User: The target is a DinB superfamily protein from Chitinophaga, possibly a single domain of it: MSAAIKIIRRSREQLVELIDRTSVNQLNKIPQGFRNNIIWNIGHLLVALEGITYRRAGLPLNVDPVLVTRYGKGSIPAGDTDENEIAEIKSLLVSSIDCIEVCYMREGFANYTPWTTSQGFELPDIDAALAFGAYHEGLHSNCIDTLLKFIQ
The starting binder is a nanobody: QVQLQESGGGLVQAGGSLRLSCAASGNTSSIHKSGWYRQAPGKEREFVAGILQPGITFYADSVKGRFTISRDNAKNTVYLQMNSLKPEDTAVYYCAVLAPVSPGSPENQRYWGQGTQVTVSS

In silico complex, binder last:
Amino acid sequence: MSAAIKIIRRSREQLVELIDRTSVNQLNKIPQGFRNNIIWNIGHLLVALEGITYRRAGLPLNVDPVLVTRYGKGSIPAGDTDENEIAEIKSLLVSSIDCIEVCYMREGFANYTPWTTSQGFELPDIDAALAFGAYHEGLHSNCIDTLLKFIQ
Amino acid sequence: QVQLQESGGGLVQAGGSLRLSCAASGNTSSIHKSGWYRQAPGKEREFVAGILQPGITFYADSVKGRFTISRDNAKNTVYLQMNSLKPEDTAVYYCAVLAPVSPGSPENQRYWGQGTQVTVSS
């Protein structure tokens, strides 16, 4: 069992709990001076990890194209994420990690294409990708914690 | 390139059960995510349940414990077993799948069925 997968799963469980205790309006609020919101950061974690794993291994993503567009790298909120989309994102936060774990244990990422992130992290294989994924969860968890200080 | 046909809807009393089916045809070998959505009168379409390629299932909170999604790959069919039905479950139920826009394409598209009505009377 990859330590990175365990860390990411725990992070996703905490995001599920956060959604449960945070209103739709609060999840969508873009505080003064910010370019995004809590729900964008959560959706981004879901979408980004699929790209870092499945796409780099030549496998299809398990997230809809509309989510990739709305939450992908370089995007910003173009309007509120409604309750139905929030519920769908929530339902995928942990289940997407379960799916990655199954694929990992079946050696499904064996054809991983090496690449370097825009920040200069070299990701030659799935194990490096998952380690970066855990790091990336931390980056956006901090963004979320900061945003929480500025919403009511 | 994928066609979906729902069946199994109907009228049922509260507390009852129904089983919905979604038969897929066309380019079905590339389907990697299937799911059920529903739309009640005056409301937007909402997620109900999904199943990922390796058999991992996930559910909306409102149906957990009452609904079960399953798949028969040999028949290219996805099922939704709905138990302990409530009047609030009344809606048109839609099957949806995620598959590549063309064979080998990295780009996916969602395909929808026509819908089947479920009515739960009190």
Where does it sit?

Reply: It is modelled against a target loop around P60 to D64 and a helical face that includes E88, S91, L92, S95, C99 and V102. The binder's CDR1 and CDR3 approach the loop, while CDR2 and framework residues cover the helix. Numbering is sequential along each chain, with no antibody scheme. Every structure here is computed, and every statement about binding rests on a prediction for the interface, not on a measurement.

User: What does L52→Y + I56→D do in the binder's CDR2?

Reply: The pair is predicted to diminish binding sharply. Binder L52 originally packs against target N62 and C99, and I56 against S95, D98 and C99. The new design has no reliable pose. An aspartate near target D98 could be repelled, but the two replacements can't be separated here. The start remains the incumbent.

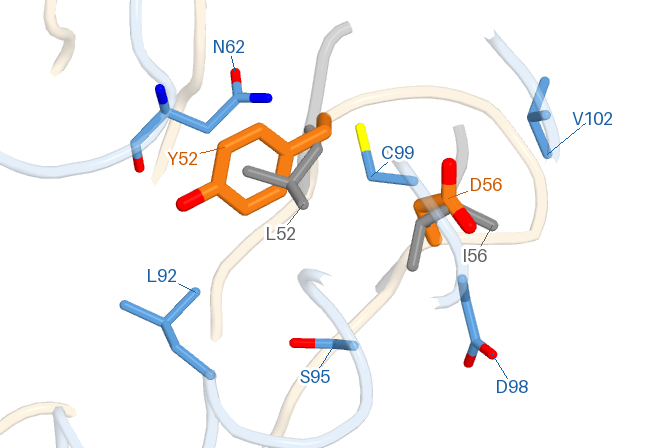
L52→Y + I56→D laid onto the earlier pose near target N62, S95, D98 and C99, with old side chains gray, new ones orange and target residues blue. Throughout, dashed lines are the polar contacts of just the one model drawn; the text counts only contacts that most of the models share.

User: And N108→T, in CDR3?

Reply: The modelled interaction is essentially unchanged. The asparagine only grazes target P60, L61 and P65, and the threonine grazes P60 and P65, so little is at stake in this pose. The incumbent stays.

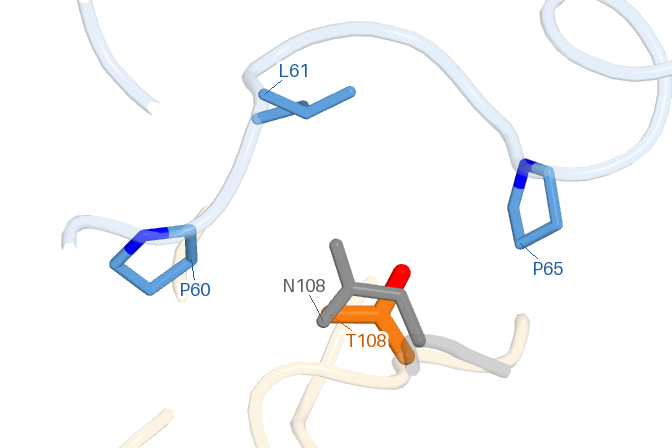
N108→T beside target P60, L61 and P65.

User: What about H32→N + P106→T, in CDR1 and CDR3?

Reply: This is expected to help. Binder N32 keeps the histidine's packing on target P60 and trades a hydrogen bond with the L61 backbone for one with N62. T106 brushes P60, where the proline had no lasting contact. Binder L98 also gains packing on N62, though K33 loses its salt bridge to target E88. A closer fit to the loop may explain the gain, but neither replacement can claim it alone. This design becomes the incumbent.

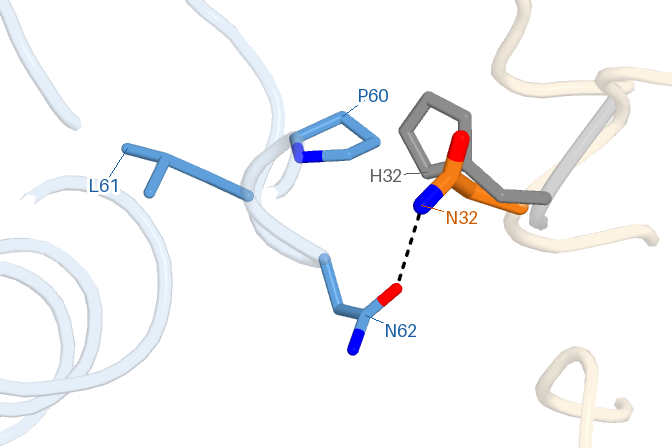
H32→N beside target P60, L61 and N62.

User: How does L98→F in CDR3 fare?

Reply: The modelled interaction gets much weaker. The leucine lies against target N62, V63 and D64, whereas phenylalanine keeps only D64. Binder N32 loses its hydrogen bond to N62, and R110 its salt bridge to E88. The ring seems too bulky to settle against the loop, and it is not kept.

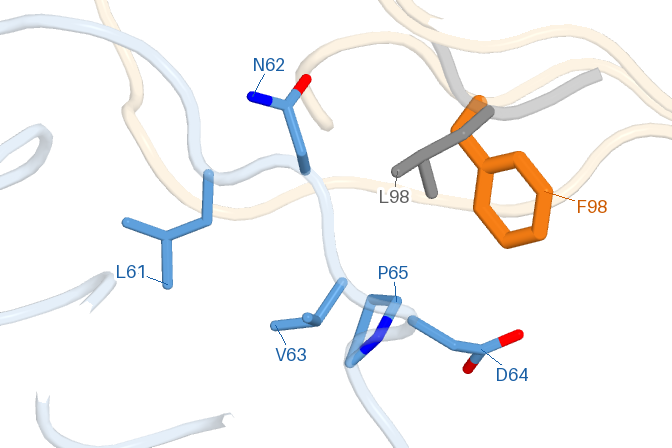
L98→F along the target loop from L61 to P65.

User: And P54→D + N108→T, in CDR2 and CDR3?

Reply: The predicted effect is strongly negative. Binder D54 still packs on target C99 and V102 and adds a salt bridge to R106. T108 gives up the hydrogen bond that N108 makes to the target's L61 backbone in the incumbent, leaving only light contacts. Either replacement could be responsible, and the incumbent stands.

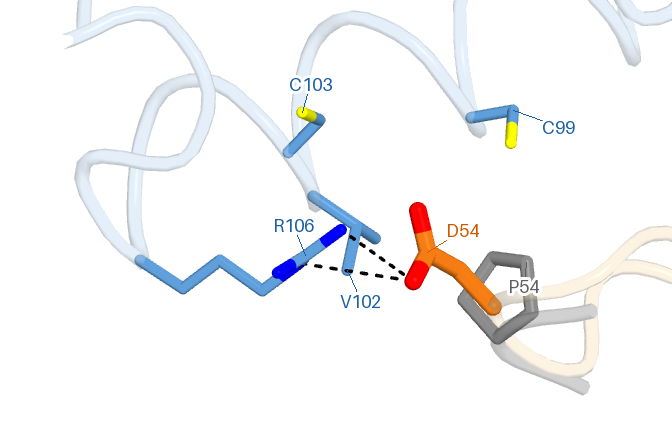
P54→D near target C99, V102 and R106.

User: What happens with I56→S + R110→N, also in CDR2 and CDR3?

Reply: They are expected to hurt badly, and no dependable pose emerges. Serine lacks the bulk that binder I56 lays on target S95, D98 and C99, and asparagine lacks the charge that pairs R110 with target D64 and E88. Either loss could matter. The design is dropped.

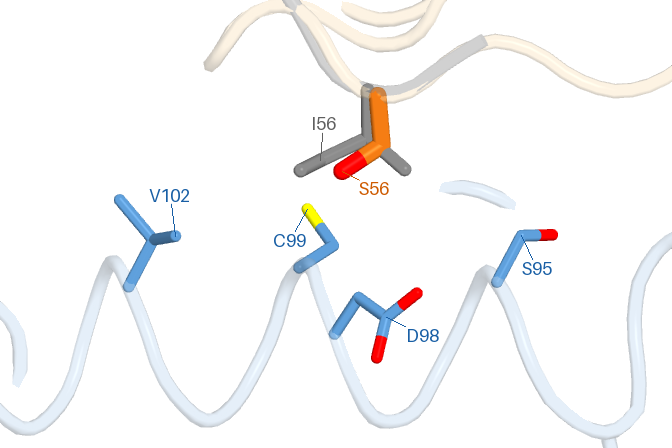
I56→S near target S95, D98, C99 and V102.

User: And P54→D alone?

Reply: It is predicted to diminish binding greatly. The salt bridge to target R106 appears again and the packing on C99 and V102 persists, while binder N32 shifts its hydrogen bond from target N62 to the L61 backbone. These contacts hardly explain so large a loss. Proline may hold CDR2 in shape, or a charge may sit poorly on that nonpolar patch. P54 stays.

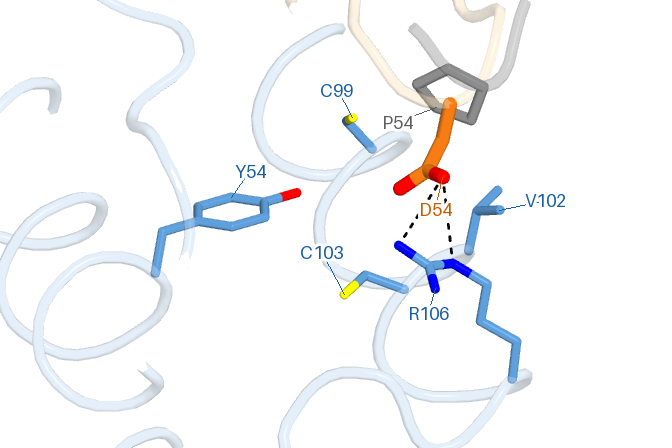
P54→D among the target's Y54, C99, V102 and R106.

User: What about N108→T alone, on the present incumbent?

Reply: The modelled interaction gets stronger. The threonine loses the hydrogen bond to the target's L61 backbone and only skims P60, L61, V63 and P65. However, binder N32 gains a hydrogen bond to the P60 backbone, and R110 packs on D64. The benefit may therefore be indirect, and since this replacement was neutral in the starting design, it appears to depend on its neighbours. This is the new incumbent.

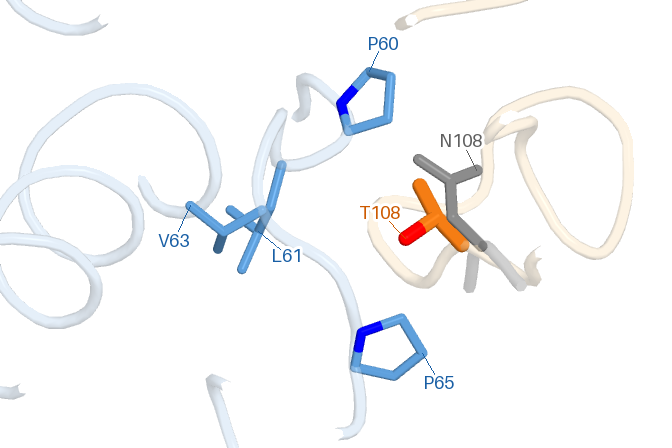
N108→T beside target P60, L61, V63 and P65.

User: How about S105→M + R110→D, both in CDR3?

Reply: The pair is expected to hurt considerably. Binder position 105 only grazes target P60 either way. At 110, packing and a salt bridge with target D64 give way to two negative charges close together. That reversal is the likelier cause, though it isn't isolated. Neither replacement is kept.

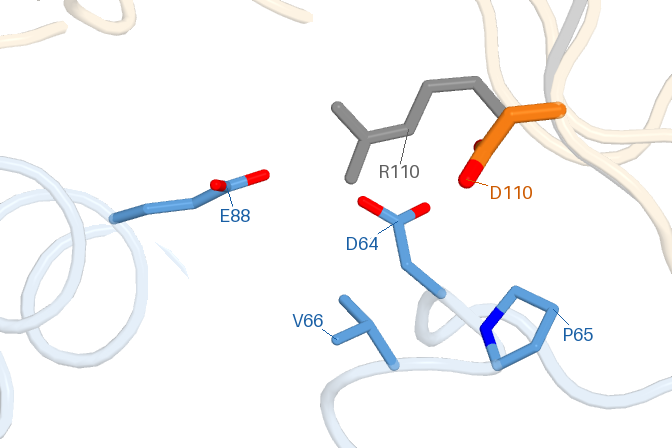
R110→D near target D64, P65 and E88.

User: And T108→L?

Reply: The predicted effect is large and negative. Leucine packs on target P60, but binder N32 and K33 lose their hydrogen bonds to the backbone of P60 and N62, and F47 loses its packing on S91. The larger side chain may nudge the binder out of register. T108 stays.

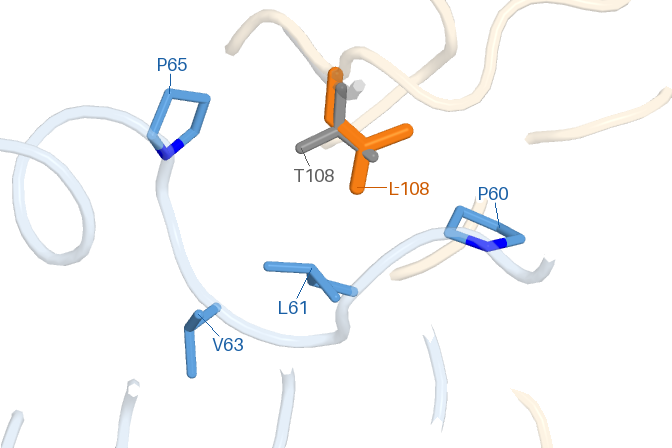
T108→L beside target P60, L61, V63 and P65.

User: What does F58→L + T106→L do, in CDR2 and CDR3?

Reply: The modelled interaction gets far weaker. In the incumbent, binder T106 packs on target R55, G58 and L59 and forms a backbone-to-backbone hydrogen bond with L61. L106 loses R55 and that bond, and touches P60 instead. On the helix, binder L58 still covers S91 and L92 but misses S95, which the ring reaches. Both regions are disturbed, so the blame is unclear. The incumbent holds.

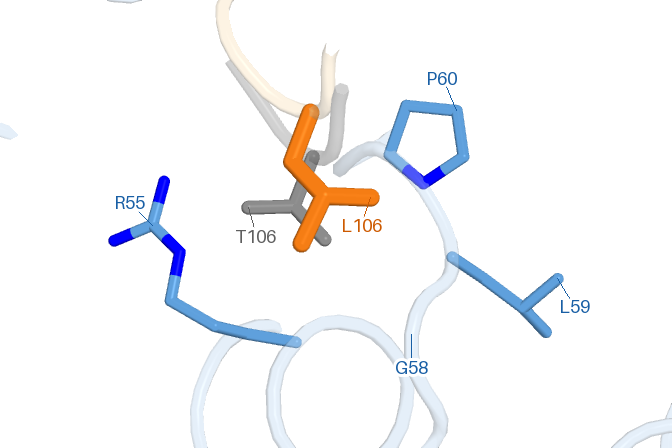
T106→L near target R55, G58, L59 and P60.

User: And L98→I + T106→I, within CDR3?

Reply: These are predicted to diminish binding heavily. Binder I98 keeps target D64 but loses N62 and V63, as phenylalanine did. I106 retains the packing on R55, G58 and L59 without the backbone bond to L61, and binder N32 and K33 both lose hydrogen bonds to N62. Leucine's exact shape may matter at 98, although 106 could contribute too. The design is set aside.

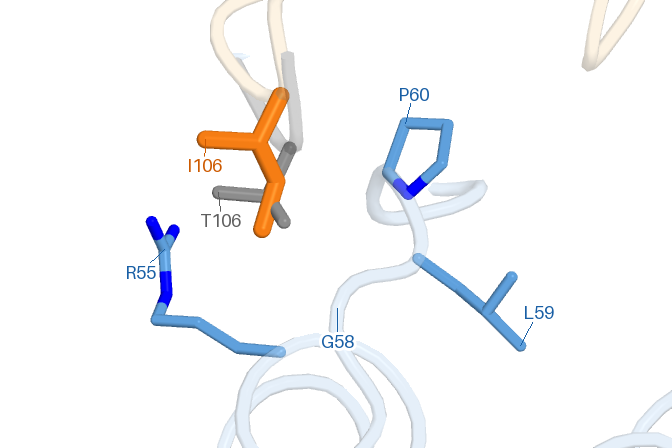
T106→I near target R55, G58, L59 and P60.

User: What about L52→Y + E107→D, in CDR2 and CDR3?

Reply: The pair is predicted to boost binding. Binder Y52 keeps the packing on target N62 and C99, and also packs on and hydrogen-bonds to S95. D107 forms a salt bridge with target R55, where the glutamate had no steady partner, and T106 gains a hydrogen bond to R55 too. Binder I56 shifts from S95 toward C99 and V102. Either replacement may contribute, and both enter the incumbent. Since tyrosine fits here, I56→D looks the likelier culprit in the first design.

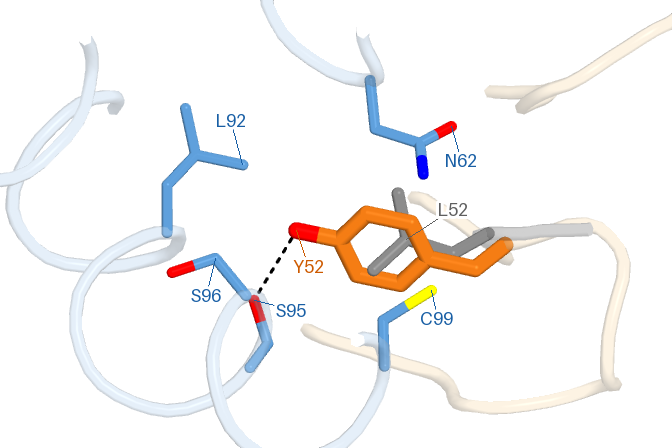
L52→Y near target N62, L92, S95 and C99.

User: And Y52→F + L98→K?

Reply: They are expected to hurt severely, leaving no trustworthy pose. Phenylalanine lacks the hydroxyl that can bond to target S95, and lysine puts a charge where binder L98 packs on N62 and V63. Earlier results make 98 a suspect, but the hydroxyl's own worth remains unknown. The incumbent is retained.

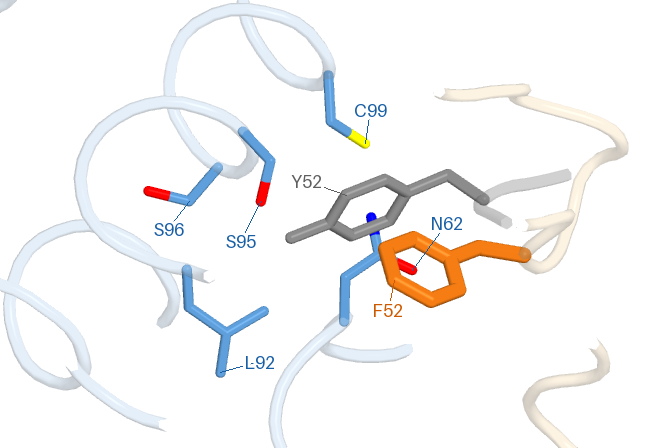
Y52→F near target N62, L92, S95 and C99.

User: What does T106→P do?

Reply: The predicted effect is about neutral. Proline loses the hydrogen bond to target R55 and the packing on G58 and L59, and binder N32 loses its bond to N62. Yet P106 keeps the packing on R55 and the backbone bond with L61. That suggests the backbone pairing matters more than threonine's hydroxyl. T106 stays.

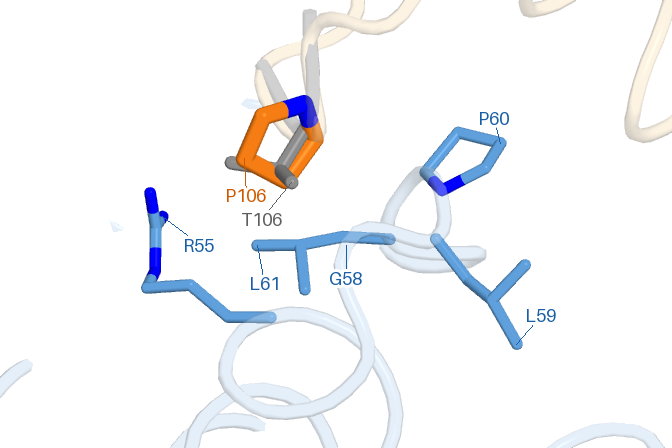
T106→P near target R55, G58, L59, P60 and L61.

User: Which design is best overall?

Reply: The incumbent, with H32→N + L52→Y + P106→T + E107→D + N108→T, has a confidently modelled interface and is predicted to bind far better than the start: QVQLQESGGGLVQAGGSLRLSCAASGNTSSINKSGWYRQAPGKEREFVAGIYQPGITFYADSVKGRFTISRDNAKNTVYLQMNSLKPEDTAVYYCAVLAPVSPGSTDTQRYWGQGTQVTVSS

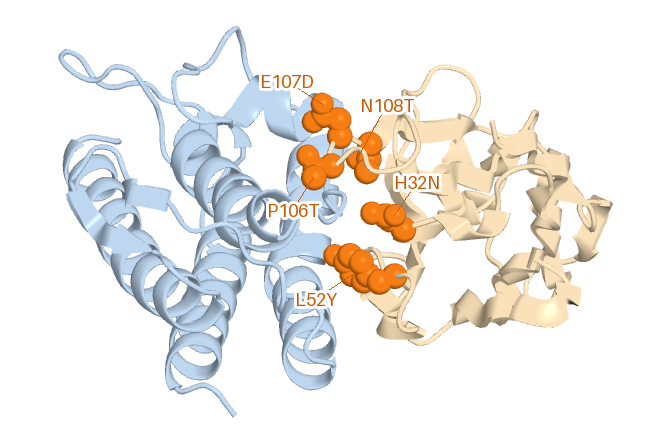
The final complex, with the target pale blue, the binder pale orange and side chains that differ from the start as orange spheres.

User: So what does this target want from a binder?

Reply: Along the target loop, the predictions favor compact residues and backbone hydrogen bonds: binder N32 and K33 against P60 to N62, threonine or proline at 106 pairing with L61, threonine at 108, and leucine at 98 on N62 and V63. The favored design flanks these with complementary charges, binder D107 for target R55 and R110 for D64.

On the helix, they favor aromatic and nonpolar cover: binder Y52 at S95, P54 and I56 over C99 and V102, and F58 on S91 and L92, with framework Y37 and F47 at E88.

The clearest things to avoid are phenylalanine at 98, leucine at 108 and aspartate at 54, despite its salt bridge. Small polar residues at 56, loss of the positive charge at 110, and leucine or isoleucine at 106 also look unfavorable, though that evidence comes only from paired replacements.